# Shaping a minibinder against a flavodoxin-like domain

The target, a flavodoxin-like domain-containing protein from Fusobacterium: MVFLGYPIWHGDLPMAFYTFLDENNLSGKRIVLFSTHEGSGISRTDSAIRNYTKGKVVDNVLSIRGKRVQDSKAVPDVKNWIKTLRDSKTI

The starting design, a 72-residue minibinder: MIYYVKVKVNGIEFVVFKDKDKASFEAKIDKDGSVKIYAVDKDGKELLLLEVDGSSDESKITVNGEEFVIKN

The two are predicted to dock like this:
């Protein structure tokens, strides 16, 4: 199982992220995603990762607005995210 | 500049990307082998998202003081 945290760059994955995916075989692994964005949300990056890796990307993704990091509004979302994953036995 | 950190705690792999110019993530490994995962804003200010304790036969994820035990 892999927890994979990444920034979204203009509604897309950064080029270094694709380099990582090429260098690290995630095929058949359960992949749990969490991301930062500046208002674009997840922008289908979960679908892009699923298609690129042939990994088992979990549907429950965490998305954190970068300008809100210090407002601590992310903490309740993180707790609910982990709780949901735990209750569903994803983790 | 963007780079990533890969750490493994009790068979669970964490890969986090840090980007100096954007809100992103960071991982810090403690001496006992436990891991803290942070969100980091573009100014470098950190928010602790989760702590992963792998010091026993079970893994614990802690979020804001609440523990979630996961089985390997």

The site combined strands, loops and helices. Binder strand 2 paired with the target backbone at M1, F3 and G5, while strand 3 lay against target F34, S35 and T36. Later binder strands met the target loop at V69 and the helix carrying K79 and I82. All structures and effects on binding here were computed, not measured.

## The rim and the helix face

Trial 1 introduced K6→R + L47→Y + F68→H. Binder K6 had hydrogen-bonded to target N24, L47 had touched target V69 and V75, and F68 had rested against target K79, I82, K83 and R86. The calculation showed no preference, so the starting sequence remained the working design. R6 kept the hydrogen bond, Y47 lay along target V69 through S72, and H68 retained only target I82. Gains on the loop may have offset losses on the helix.

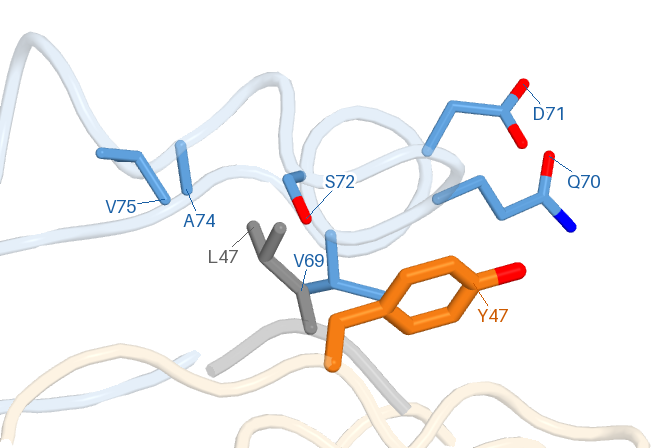
L47→Y beside target V69, Q70, D71, S72 and V75, with the old side chain gray, the new one orange and target residues blue. Dashes in these pictures mark polar contacts in a single prediction; the text counts only contacts that most of the models share.

Trial 2 combined K22→Q + F25→G + F68→Y. Binder K22 had touched target W9, F25 had nestled among target G5, Y6, F34, S35 and T36, and F68 had covered the helix. The set was neither favored nor disfavored and was not kept. Q22 added target P7, Y68 held target I82 and R86, and G25 made no lasting contact. New backbone hydrogen bonds, from binder A23 to target E38 and binder S24 to target T36, may have helped compensate for the missing ring.

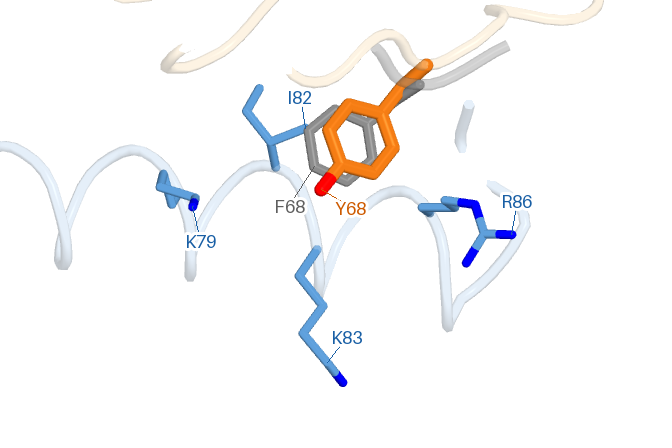
F68→Y beside target K79, I82, K83 and R86.

## The paired strand and the hydrophobic center

Trial 3 made the mutation E13→D, at a residue that paired with the backbone of target M1 and F3 and touched target V2. It was favored by the calculation and entered the working design. D13 made the same contacts, while binder F17 gained target L4 and binder L50 gained target W81 and I82. The shorter acid may have let the binder settle differently, but its own contacts did not explain the gain.

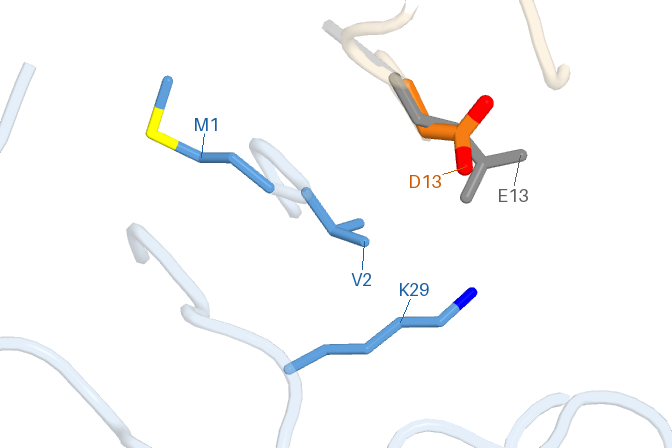
E13→D near target M1, V2 and K29.

Trial 4 tested I61→V in strand 6, where isoleucine touched target F3 and I82. The calculation was indifferent, and I61 stayed. Valine, one carbon smaller, reached neither residue consistently, suggesting that these contacts contributed little by themselves.

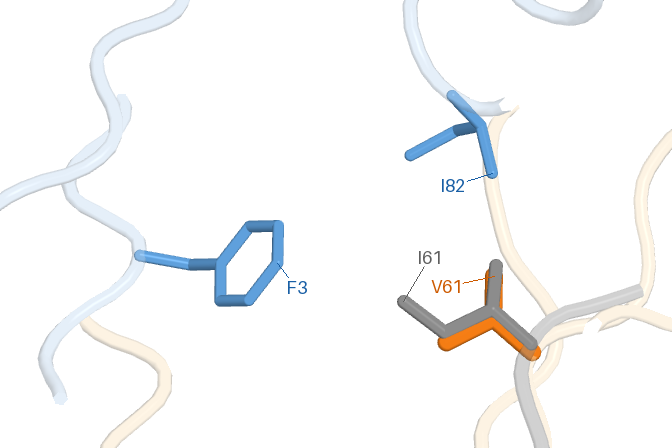
I61→V near target F3 and I82.

In trial 5, F25→V replaced the ring lying among target G5, Y6, F34, S35 and T36. The calculation disfavored it. Valine kept target G5, Y6 and F34 but lost S35 and T36, and binder A23 no longer nestled against target T36 and G66. Looser packing may have contributed, although glycine had been tolerated here in combination, so size alone was an incomplete explanation.

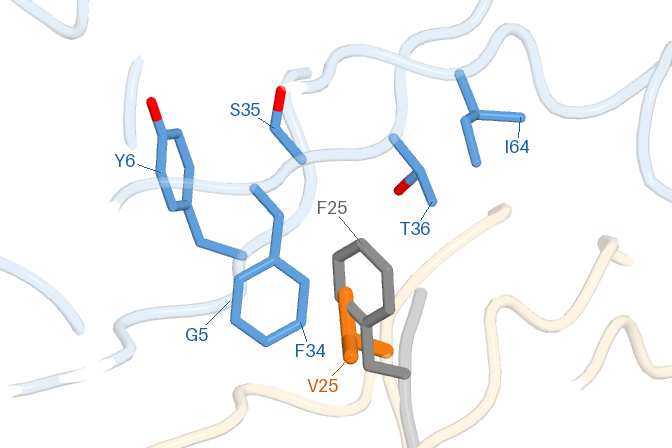
F25→V among target G5, Y6, F34, S35 and T36.

## The helix charge and the central strands

Trial 6 introduced E66→M in strand 7, where glutamate lay against target K79 and formed a salt bridge with it. This mutation was disfavored. Methionine still touched the lysine but could not pair with its charge, so the lost salt bridge was the likely cost.

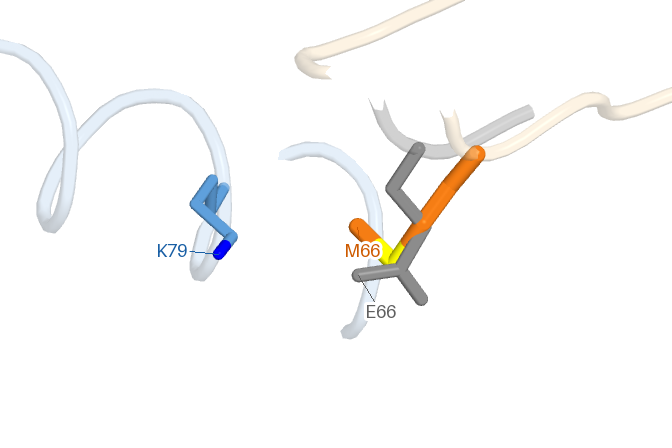
E66→M beside target K79.

Trial 7 tried F25→A at the ring spanning target G5, Y6 and F34 through T36. The calculation disfavored alanine, which touched only target F34. As with valine, binder A23 lost its packing against target T36 and G66, suggesting that the ring helped seat the neighboring loop.

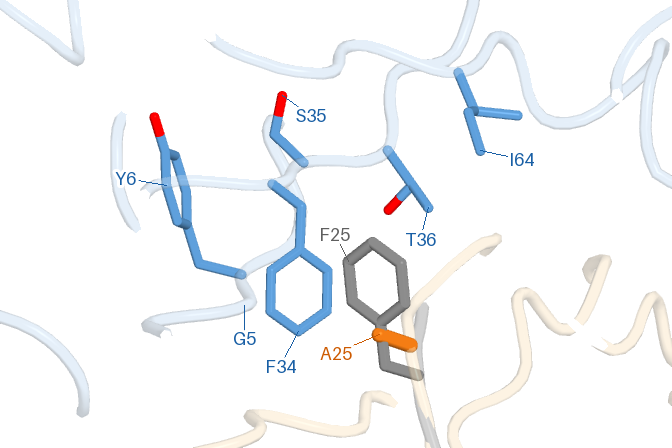
F25→A among target G5, Y6, F34, S35 and T36.

Trial 8 combined F14→H + F25→Q + L47→F. Binder F14 had touched target F3, F25 had occupied the patch around target F34, and L47 had met target V69. The combination was strongly disfavored. H14 and F47 kept those partners, while Q25 touched target G5 and F34 and hydrogen-bonded to the backbone of target Y6. Burying more polar groups against aromatic surfaces was probably costly, though no single mutation could be blamed.

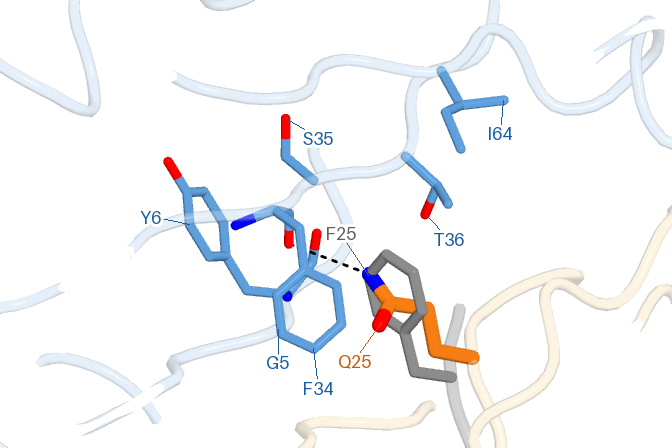
F25→Q among target G5, Y6, F34, S35 and T36.

## Strand 2 and the flanking loops

Trial 9 made K18→T at a strand 2 position with no persistent target contact. The calculation favored neither version, and lysine stayed. Threonine also remained clear of the target, which probably explained the indifference.

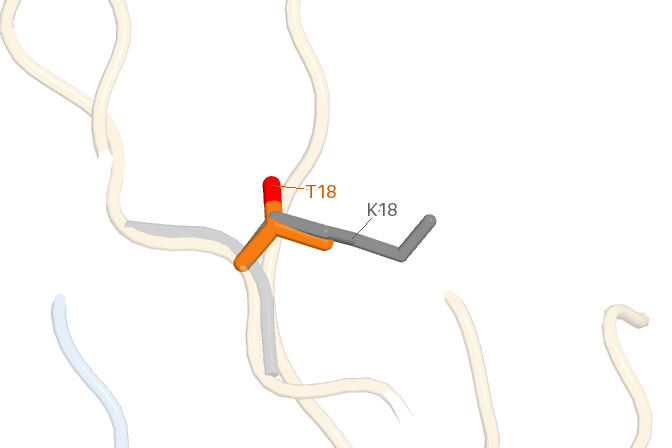
K18→T, with no target residue near enough to draw.

Trial 10 brought together V15→G + V63→I + F68→N. Binder V15 had paired with target F3 and G5 and touched target L4 and F20. On the helix, V63 had met target V78, K79 and I82, beside the patch under binder F68. The calculation disfavored the set. G15 preserved the backbone pairing but lost the side-chain contacts, I63 kept its partners, and N68 touched target I82 and R86, hydrogen-bonding to the latter. Reduced nonpolar coverage at positions 15 and 68 was a plausible cause.

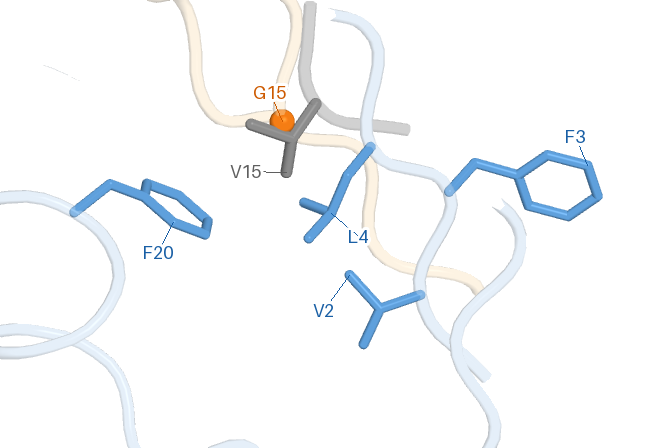
V15→G beside target V2, F3, L4 and F20.

Trial 11 tested V15→L alone, at the valine facing target L4 and F20. Leucine was disfavored. It maintained the pairing and the contact with target F20, but touched target V2 instead of L4. Valine's compact, beta-branched shape suits strands and probably fitted this spot more closely.

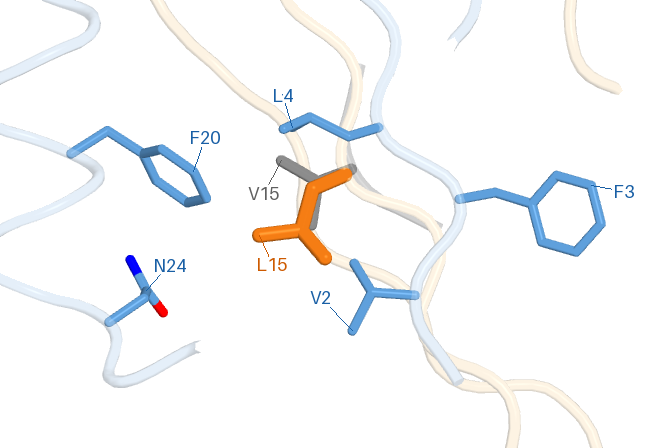
V15→L beside target V2, L4, F20 and N24.

Trial 12 introduced L47→D + I61→A + E66→Q. Binder L47 had touched target V69, I61 had reached target F3 and I82, and E66 had paired with target K79. Together the mutations were disfavored. D47 hydrogen-bonded to target S72, A61 fell out of contact, and Q66 only grazed target K79. Loss of the salt bridge echoed trial 6, although the other mutations may have shared the cost.

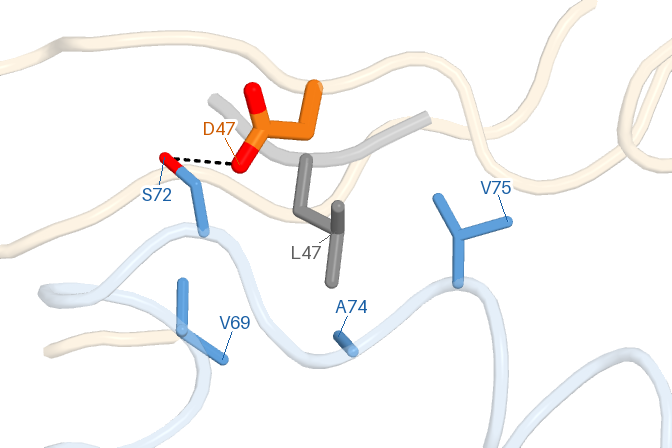
L47→D near target V69, S72, A74 and V75.

In trial 13, F17→E replaced a binder ring that sat against target L4, Y6, F17 and F20. The calculation disfavored the change. Glutamate kept the backbone hydrogen bond to target G5 but met target P7 and P14 instead of the hydrophobic cluster, which was presumably a poor environment for a charge.

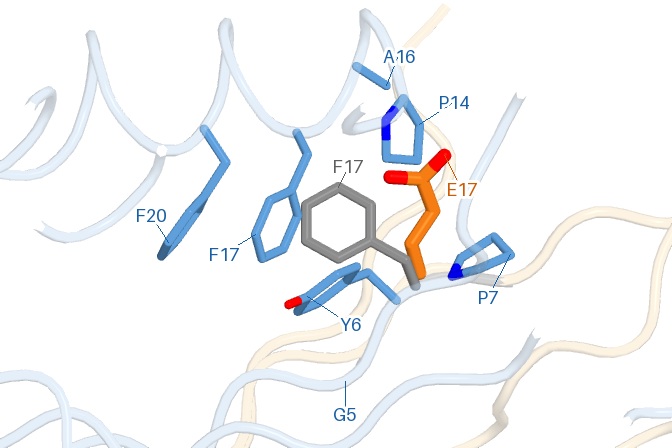
Binder F17→E among target Y6, P7, P14, F17 and F20.

Trial 14 made A23→V in a loop where alanine touched target T36 and G66 and formed a backbone hydrogen bond to T36. It was neither favored nor disfavored, and alanine stayed. Valine added target V69, but binder D41 and K45 lost contacts with target V69 and Q70, perhaps an even trade.

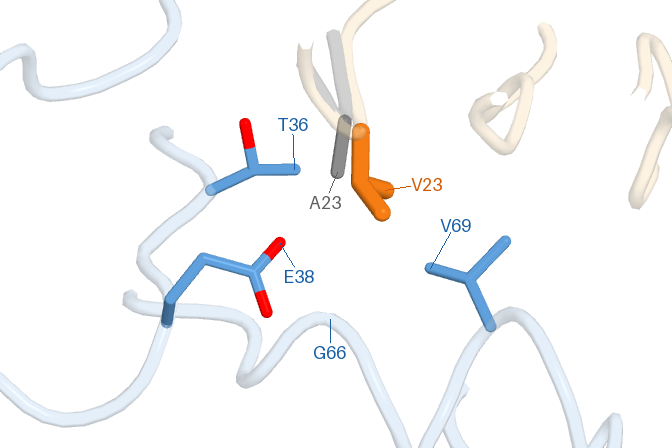
A23→V near target T36, E38, G66 and V69.

## The aromatic contacts and the helix face

Trial 15 combined F14→L + F17→M + F68→L. These binder rings had touched, respectively, target F3, the cluster around target F20, and the helix from target K79 to R86. The calculation disfavored their replacement. L14 kept target F3, M17 met target Y6, A16, F17 and F20, and L68 held only target I82. Since all remained hydrophobic, ring size or shape probably mattered at one or more positions.

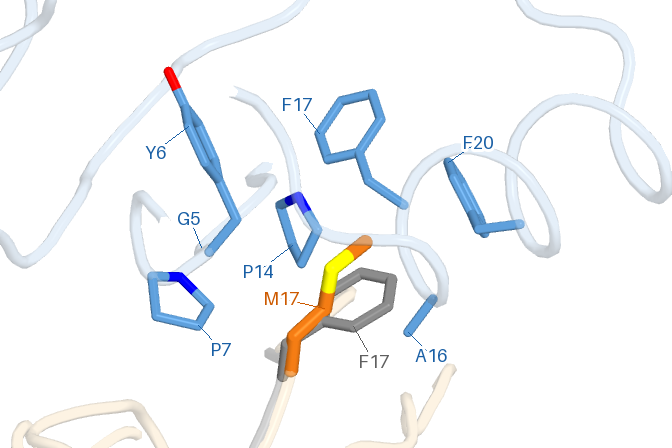
Binder F17→M among target Y6, A16, F17 and F20.

Trial 16 tested K22→E + I61→F + F68→K. Binder K22 had touched target W9, I61 had met target F3 and I82, and F68 had lain along the helix. The set was disfavored. E22 sat close to target E38, F61 touched only target F3, and K68 touched only target R86. The salt bridge from binder E66 to target K79 also disappeared. That loss and the like charges brought together at positions 22 and 68 could each have contributed.

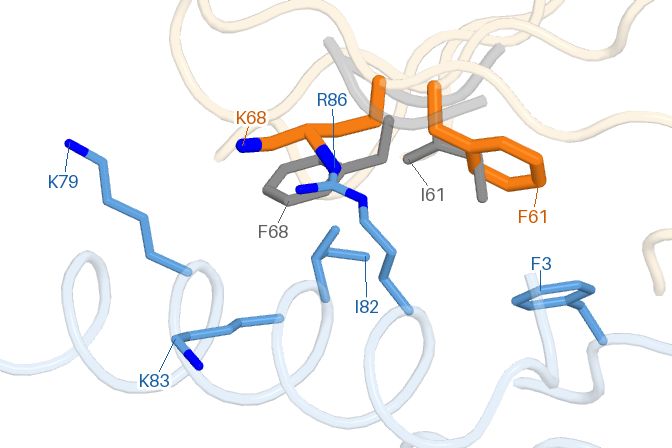
I61→F + F68→K beside target F3, K79, I82, K83 and R86.

Trial 17 isolated F68→L, at the ring covering target K79, I82, K83 and R86. Leucine was disfavored on its own. It shifted to target L85, R86 and I91, while binder L50 and I61 also lost target I82. A flat ring may suit this surface: histidine and tyrosine had appeared in tolerated combinations, whereas asparagine and lysine had appeared in disfavored ones.

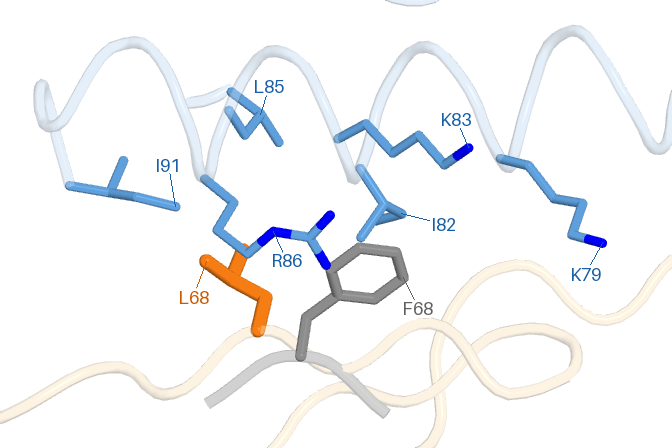
F68→L beside target K79, I82, K83, L85, R86 and I91.

Trial 18 introduced V16→A + L50→F + N64→D. Binder V16 had touched target F34, L50 had met target W81 and I82, and N64 had rested against target V75. The calculation favored the combination, and all three joined D13 in the working design. F50 spanned target F34 and W81, A16 merely brushed target G5, and D64 kept target V75. Alanine may have made room for the new ring to reach target F34, and aspartate may have suited the lysine-bearing helix, but none of the mutations was tested alone.

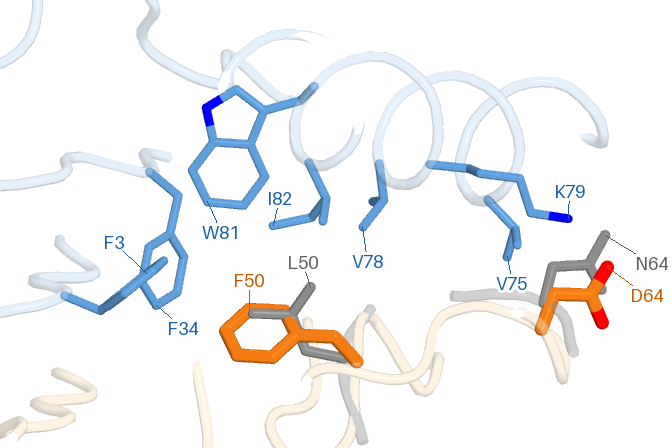
L50→F + N64→D near target F34, V75, K79, W81 and I82.

Trial 19 tried A16→V + V63→E + E66→D. Binder A16 had grazed target G5, V63 had touched target V78, K79 and I82, and E66 had paired with target K79. The set was disfavored and was not kept. V16 regained target F34 as binder F50 lost it, consistent with competition for that surface. E63 lost target V78, and D66 made no lasting contact, probably because aspartate was too short to hold the salt bridge.

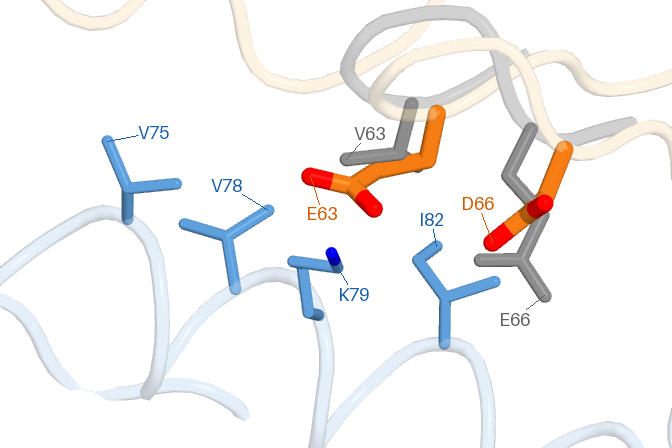
V63→E + E66→D beside target V75, V78, K79 and I82.

## The whole interface

The best design came from trial 18 and carried E13→D + V16→A + L50→F + N64→D. The calculation strongly favored it over the start, and its interface was predicted with confidence.

Its sequence: MIYYVKVKVNGIDFVAFKDKDKASFEAKIDKDGSVKIYAVDKDGKELLLFEVDGSSDESKITVDGEEFVIKN

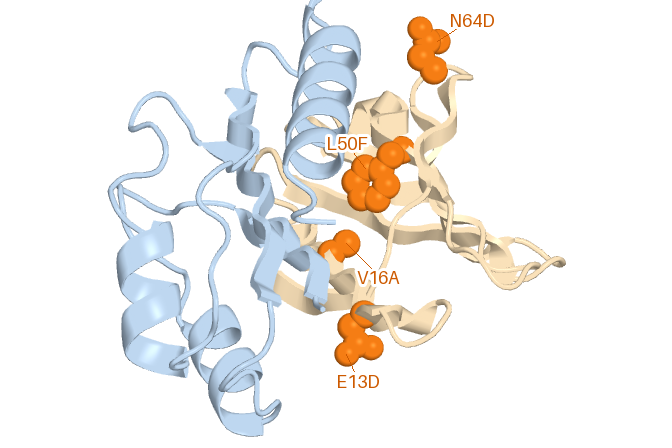
The final complex, with the target pale blue, the binder pale orange and side chains that differ from the start as orange spheres.

For this target, the predictions favored a binder strand paired through positions 13, 15 and 17 with target M1, F3 and G5. Along it, they preferred aspartate at 13, valine at 15 against target L4 and F20, and phenylalanine at 17 in the adjoining aromatic cluster. Phenylalanine at binder 25 suited the patch around target F34, although glycine was tolerated in one combination.

On the helix side, the predictions favored glutamate at binder 66 to reach target K79 and an aromatic ring at 68 over target I82. Phenylalanine at binder 50, spanning target F34 and W81, was favored together with alanine at 16 and aspartate at 64.

The changes to avoid, by the same predictions, were placing polar side chains in the central aromatic patches, neutralizing or shortening binder E66, and setting like charges beside target E38 or R86, though several of these lessons rested on combined mutations. Extra contacts at the rim, from binder positions 23 and 47, brought no net predicted gain.